Antibody side chains at the surface of a ribonuclease P protein

The surface covered by the binder ran from one face of a helix across several strands to two lysine-bearing turns, mixing positive charges with exposed hydrophobic side chains. It belonged to the ribonuclease P protein component from the Microgenomates group, and the binder was an antibody Fv. The structures and binding effects described here, however plausible, were computed and not measured.

Target sequence: MMLRKENRLTKRVDFQKVLKQGKMVQGRLFSLSFLKSPEDFQPKFGIIVSNKISKRAVARNRIRRLLREAIRKSLVRAPRGSIFVLLTKKSALEAKSNQVEDDLKYMFSKCGI

Starting Fv: VH: QVQLQQSGTELMRPGASVKISCKAFGYTFTDYLMNWMKQRPGQGLDWIGYIFPIVDLVTNNRKFKGKATLTVDRSSSTAYMELSSLTSEDSAVYYCARSDYEDYALDYWGQGTLVTVSA VL: DIVLTQSPTYLAVSLGQRATISCRASESIDENDGGFLHWYQQKPGQPPKLLIYRASNLESGIPARFSGSGSRTDFTLTINPVETDDVATYYCQQASIHSQTFGSGTKLEIK

Structure prediction before any mutation:
């Protein structure tokens, strides 16, 4: 299931801004870049799954689905005006849903969330 | 099978501009960062910057801002670096090298391009 | 910006002996913050070649006599035993999404 529109980071310039200026934290399955804006909006998430993870679109879409589900469960924790970009590591290829959830919770805690 | 092939030697005059190419083979070009390094004769390595094609992110070493412009052509899997307002300080071997966003290690390097700037 | 200071600048080692190269960072390099330390070998007329990534991981195809250790600000490359093929200049590198810095270099020779 896709994230609601207000929770999706879609513009390339916004990905660039978060990756350039955000606080980077490392999980086992992902890297997370976090930027807090003074503006008031719903928390937004961008997800990068490159072809280096898998050439198969089915495998990449599975990872996106698992991460979106984890994000939805943790959405209440994300502050308004926050922007997140998640970079997928090769280790995520065989991940189970609970491992993705735990990795996101860990990275949120490292961001002080 | 991964290979980075750089354009040939450039003999340039002060004040000119030069554009160096780096063509990638054996991997999906847009999946990796493409970095550029400068090495003057008998000297160490300076990181110039990278481009990350997935999101068109360009990150430059502050030392080279305004000197080096990094671009890519996805259709030909080729990275470019343009050096402007050349001086003798720009005489060096320039390398392209790819890296991975997981650890940024430079695992494959081009053969280098010699740029010589003389009056 | 992080400064990487290598020591010694020049290292002469007898064939079959141990070579030890130090890399000291002006700021802590922490993988939890997305900073990584790598080692490269460069022979005359060639581009650098990756030896060790993330301080201690041997790159595929590199002989096991190369090893890396260390953390935070103090890192070490060890070559044991040194062979004639190891005559080269060695560089450490700090790398992150934001910036990258190379060490000053260590030239290894056989005495």
């Amino acid at each position: 299931m896709m994230l609601r529109k207000e929770n999706r980071l879609t513009k390339r310039v916004d990905f660039q801004k978060v990756l350039k200026q955000g606080k980077m934290v490392q999980g086992r399955l992902f890297s997370l870049s976090f930027l807090k804006s003074p503006e008031d909006f719903q928390p937004k998430f961008g997800i990068i799954v490159s072809n280096k993870i898998s050439k198969r679109a089915v495998a990449r879409n599975r990872i996106r689905r698992l991460l979106r589900e984890a994000i939805r469960k943790s959405l209440v924790r994300a502050p308004r005006g926050s922007i997140f970009v998640l970079l997928t590591k090769k280790s995520a290829l065989e991940a189970k849903s609970n491992q993705v959830e735990d990795d996101l919770k860990y990275m949120f805690s490292k961001c002080g969330i | 099978q991964v290979q980075l092939q750089q354009s040939g030697t450039e003999l340039m005059r002060p004040g000119a501009s030069v554009k160096i190419s780096c063509k990638a083979f054996g991997y999906t070009f847009t999946d990796y960062l493409m970095n550029w390094m400068k090495q003057r004769p008998g000297q160490g390595l300076d990181w110039i910057g990278y481009i990350f094609p997935i999101v068109d992110l360009v990150t430059n070493n502050r030392k080279f801002k305004g000197k080096a412009t990094l671009t890519v052509d996805r259709s030909s899997s080729t990275a470019y670096m343009e050096l402007s307002s050349l001086t003798s300080e720009d005489s060096a071997v320039y390398y392209c090298a790819r890296s991975d966003y997981e650890d940024y290690a430079l695992d494959y390097w081009g053969q280098g391009t010699l740029v010589t700037v003389s009056a | 910006d992080i400064v990487l200071t290598q020591s010694p600048t020049y290292l002469a080692v007898s064939l079959g002996q141990r070579a030890t190269i130090s890399c000291r960072a002006s700021e802590s390099i922490d993988e939890n913050d997305g900073g990584f330390l790598h080692w490269y070998q460069q022979k005359p007329g060639q581009p650098p070649k990756l030896l060790i990534y993330r301080a201690s991981n041997l790159e595929s195809g590199i002989p096991a006599r190369f090893s890396g250790s260390g953390s935070r600000t103090d890192f070490t490359l060890t070559i044991n035993p040194v062979e004639t093929d190891d005559v080269a200049t060695y560089y450490c590198q700090q790398a992150s999404i934001h910036s990258q810095t190379f060490g000053s270099g260590t030239k290894l020779e056989i005495k």

Numbering is sequential along each chain. Binder residues are marked VH or VL, and unmarked residues belong to the target. Each mutant was made from, and compared with, the best design so far, called the incumbent.

The first mutant was VH T28->I/VL E31->D. VH T28 had grazed N51, and VL E31 had grazed Q26. In this binder, the pair was predicted to reduce binding greatly. No reliable pose emerged, and such faint original contacts did not explain the loss.

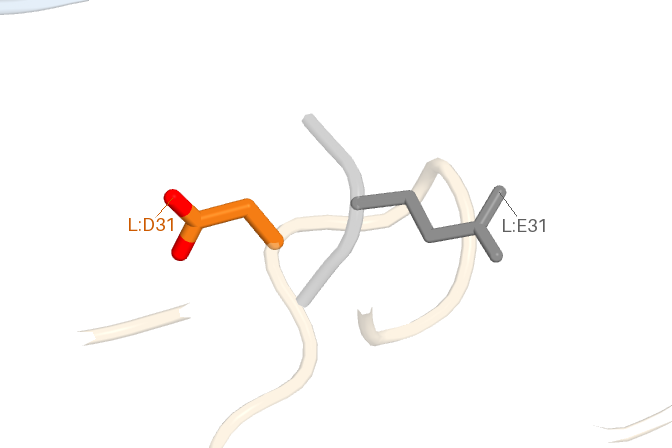
VL E31->D laid onto the earlier pose, with the old side chain gray and the new one orange; target residues, blue in these close-ups, are too distant to appear. These views use one predicted model apiece and draw its polar contacts as dashes; the text follows the consensus of the predictions, so the two can differ.

In VH P53->I/VH D56->G, the proline had made no lasting contact, while the aspartate had formed a salt bridge with R12 and a backbone hydrogen bond to Q16. Predicted affinity improved, and this mutant became the incumbent. VH I53 stayed off the target, and VH G56 kept only the bond to Q16. VH V58 lost its hydrogen bond to K20, but VH F52 and VH V55 gained packing on L19, and VH Y101 on S50. The loop may have settled better against the helix, though neither replacement could be credited alone.

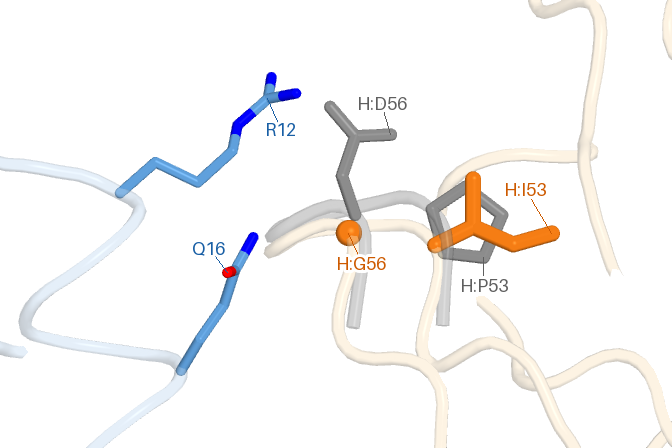
VH P53->I/VH D56->G with target R12 and Q16.

VH L57->Y/VH Y101->K changed a leucine lying against Q16 and K20, and a tyrosine that packed on S50, L87 and T88 and hydrogen-bonded to the T88 backbone. Predicted binding went down sharply, and the complex could not be modelled reliably. Trading a well-packed ring for a positive charge near target lysines was a plausible cause, as was extra bulk against the helix.

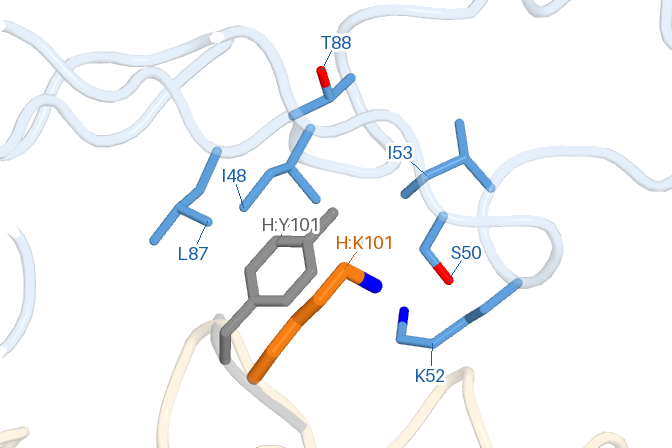
VH Y101->K laid onto the earlier pose, with target I48, S50, K52, I53, L87 and T88.

VL D33->L replaced an aspartate that just reached M24. In this binder, the replacement boosted predicted binding and was carried forward. The leucine brushed both M24 and Q26. A nonpolar side chain probably suited the methionine's surroundings better than a carboxylate, although the contacts remained light.

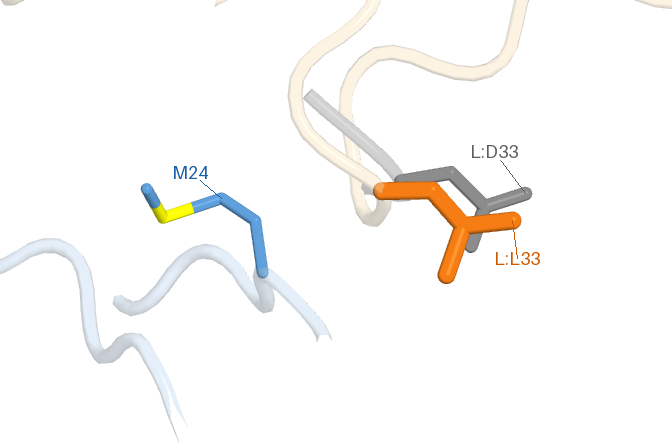
VL D33->L with target M24.

VH L57->I moved the branch point of the side chain resting on Q16 and K20. Predicted affinity for the target was reduced. The isoleucine added L19 to those contacts, VH V58 regained its bond to K20, and VH Y101 reached K52. However, VH F52 left L19 and VH D100 lost its salt bridge with K52. Branching nearer the backbone may have disturbed the neighboring packing.

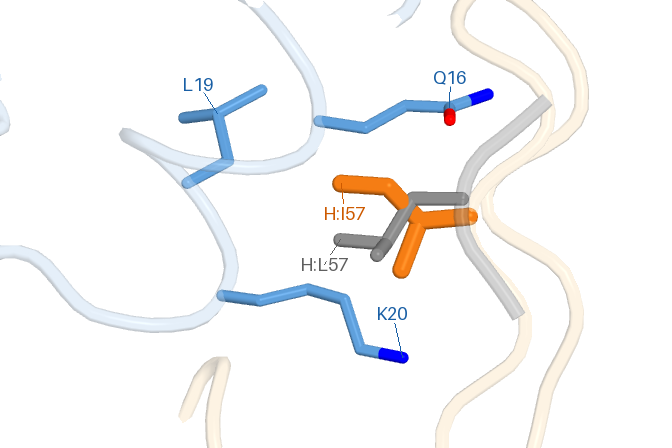
VH L57->I with target Q16, L19 and K20.

VH L57->W/VL N32->D altered the same leucine and an asparagine whose backbone hydrogen-bonded to that of Q26. Computed binding fell steeply. The tryptophan packed on Q16, L19 and K20, the aspartate kept the backbone bond, and VH V55 gained packing on Q16. These contacts offered no clear explanation, and either replacement could have been responsible.

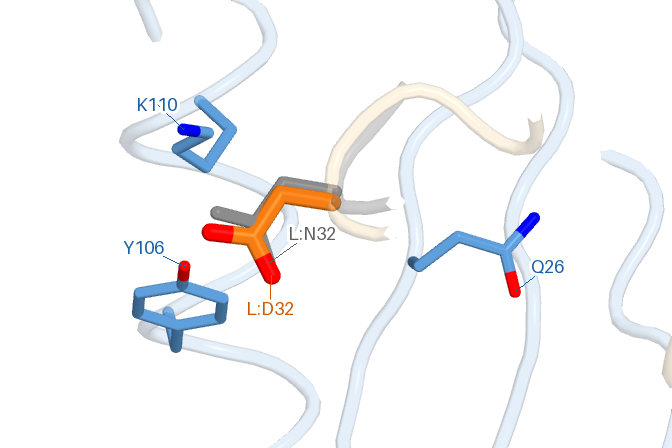
VL N32->D with target Q26, Y106 and K110.

VL E31->Q removed the charge from the glutamate at the edge of Q26. In this binder, it left predicted binding essentially unaltered, and the incumbent stood. The glutamine touched Q26 just as lightly, suggesting that the charge had contributed little.

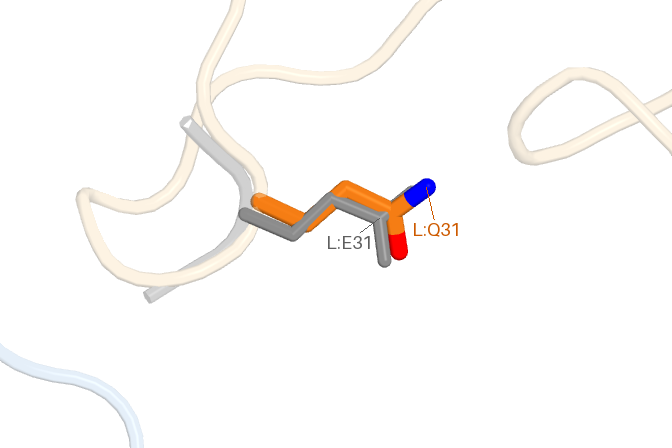
VL E31->Q, with no target residue near enough to be drawn.

VH I54->H replaced an isoleucine packed against I48 and S50. Affinity was predicted to decline. The histidine only skimmed R12 and I48, while VH V55 lost L19 and VH D31 lost a hydrogen bond to the K52 backbone. A flat, polar ring apparently fitted beside I48 less well than an aliphatic side chain.

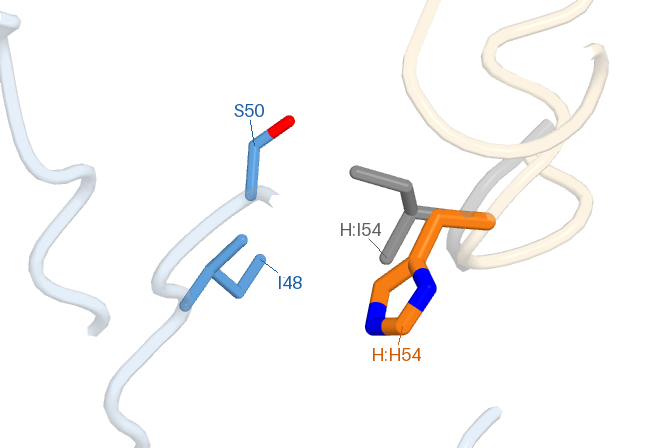
VH I54->H with target I48 and S50.

VH Y101->F removed only the hydroxyl from the tyrosine that lay on S50, L87 and T88 and bonded to the T88 backbone. Predicted binding went down. The ring stayed on S50 and L87 but lost both interactions with T88. VH I54 also left S50, although VH V55 gained a backbone hydrogen bond to R12. The hydroxyl had probably anchored the ring to the target's main chain.

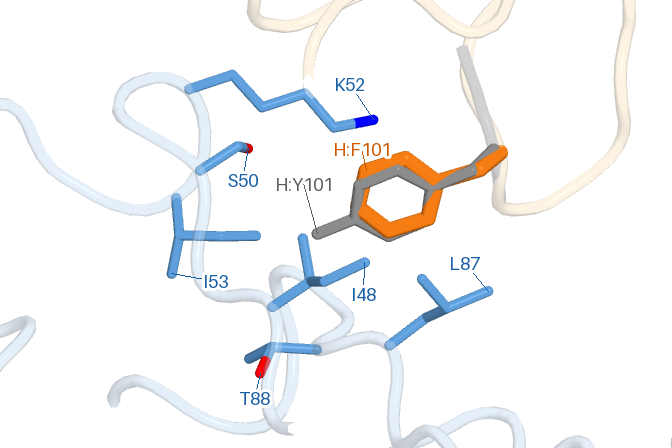
VH Y101->F with target I48, S50, K52, I53, L87 and T88.

VH L57->R/VL E31->L changed the leucine on Q16 and K20 together with the glutamate bordering Q26. In this binder, the pair greatly weakened predicted binding. The Fv adopted a different pose, in which the arginine formed salt bridges with target E101 and D102 near K105, and VL L31 had no lasting contact. Arginine may have been unwelcome beside K20 at the original site, though its effect was not isolated.

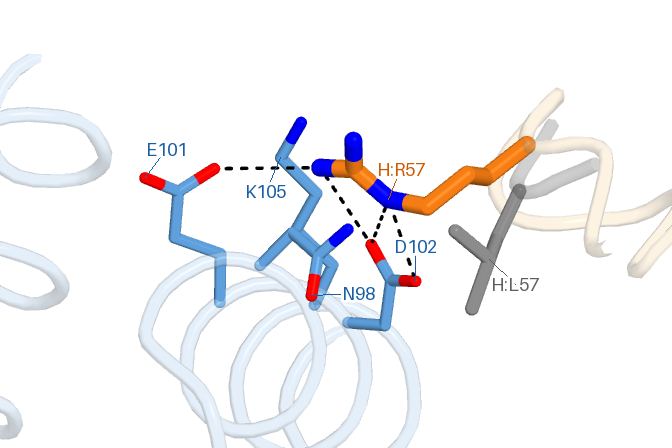
VH L57->R, with the old binder laid onto the new pose, beside target N98, E101, D102 and K105.

In VH L33->F/VL E31->P, the leucine had lacked any stable target contact, and the glutamate had only brushed Q26. Predicted affinity was about the same, so neither replacement was kept. The new residues behaved much like the old, while VH F52 gained I48 and VH V55 lost L19, changes that may have offset each other.

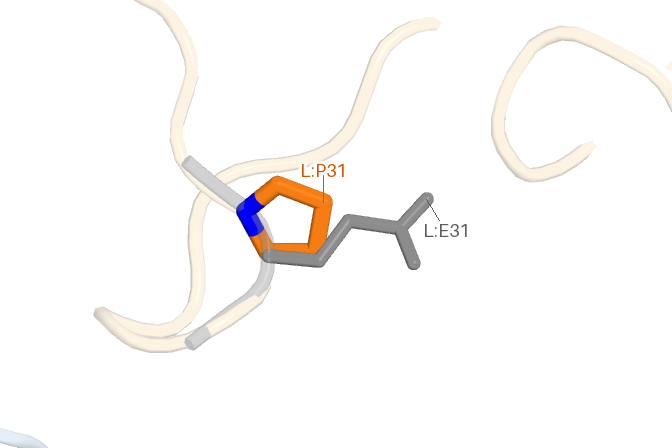
VL E31->P, with no target residue within drawing range.

VH T28->S/VL N32->T replaced a threonine that by then had no regular target contact and the asparagine paired with the Q26 backbone. Predicted binding went up, giving a new incumbent. VL T32 kept the backbone bond and added a hydrogen bond to K110, while VH S28 stayed clear of the target. VL F36 gained packing on Q26 and VH Y101 on K52, although K52 lost its hydrogen bond with VH D31 and its salt bridge with VH D100. Firmer VL contact was a likely reason, but the two replacements were not tested separately.

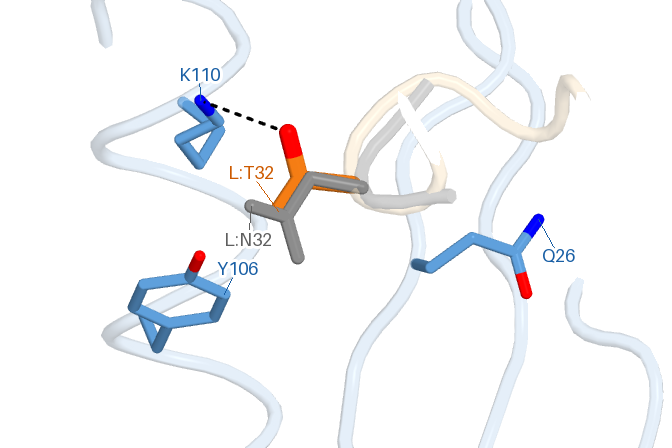
VL N32->T with target Q26, Y106 and K110.

VL T32->S/VL L33->V trimmed that threonine, bonded to Q26 and K110, and a leucine lightly touching K23 through Q26 and K110. In this binder, the pair made little difference to predicted binding and was not retained. The serine kept only the backbone bond, the valine grazed M24 and Q26, and VL F36 left Q26. The bond to K110 thus appeared dispensable.

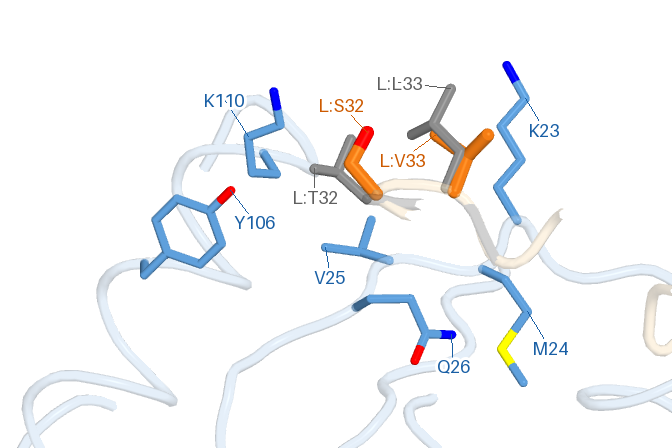
VL T32->S/VL L33->V with target K23, M24, V25, Q26, Y106 and K110.

VH G56->M/VH D100->L changed the glycine whose backbone bonded to Q16 and the aspartate resting against K52. Predicted affinity was greatly reduced. The methionine kept the bond and packed on R12, and VL H98 gained packing on K20, but the leucine scarcely reached K52 and VH V55 lost L19. A side chain at VH 56 may have unsettled the loop, or K52 may have preferred an acidic neighbor.

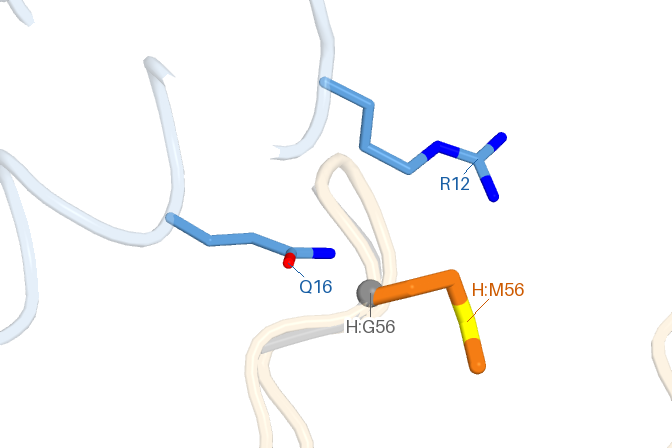
VH G56->M with target R12 and Q16.

The best design overall carried VH T28->S/VH P53->I/VH D56->G/VL N32->T/VL D33->L. It was predicted to bind far better than the starting Fv, with a confidently modelled interface.

Final Fv: VH: QVQLQQSGTELMRPGASVKISCKAFGYSFTDYLMNWMKQRPGQGLDWIGYIFIIVGLVTNNRKFKGKATLTVDRSSSTAYMELSSLTSEDSAVYYCARSDYEDYALDYWGQGTLVTVSA VL: DIVLTQSPTYLAVSLGQRATISCRASESIDETLGGFLHWYQQKPGQPPKLLIYRASNLESGIPARFSGSGSRTDFTLTINPVETDDVATYYCQQASIHSQTFGSGTKLEIK

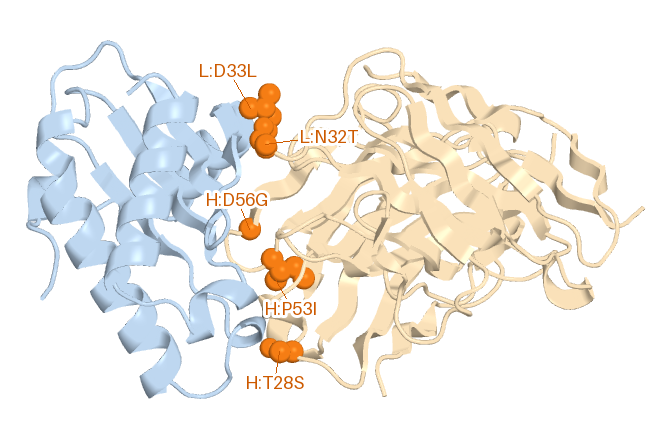
The whole final complex, with the target pale blue, the binder pale orange and the side chains that differ from the start as orange spheres.

The predictions favored hydrophobic cover for F15, L19, I48 and L87, supplied by VH F52, VH I54 and VH V55, with leucine at VH 57 along the helix. They favored tyrosine at VH 101, its hydroxyl bonded to the T88 backbone. The best design also had glycine at VH 56, acidic VH D100 and VH E102 beside K52, and VH D31 bonded to S50 and N51. On the VL side, a nonpolar residue at VL 33 suited M24, and threonine or serine at VL 32 maintained the backbone bond to Q26.

The replacements to avoid, by these predictions, were histidine at VH 54, phenylalanine at VH 101 and isoleucine at VH 57. Aromatics or arginine at VH 57, lysine at VH 101, methionine at VH 56 and leucine at VH 100 were also suspect, though seen only in pairs. Despite the target's many positive charges, the salt bridge to R12 could be given up, and close nonpolar fit and backbone hydrogen bonds appeared to matter more.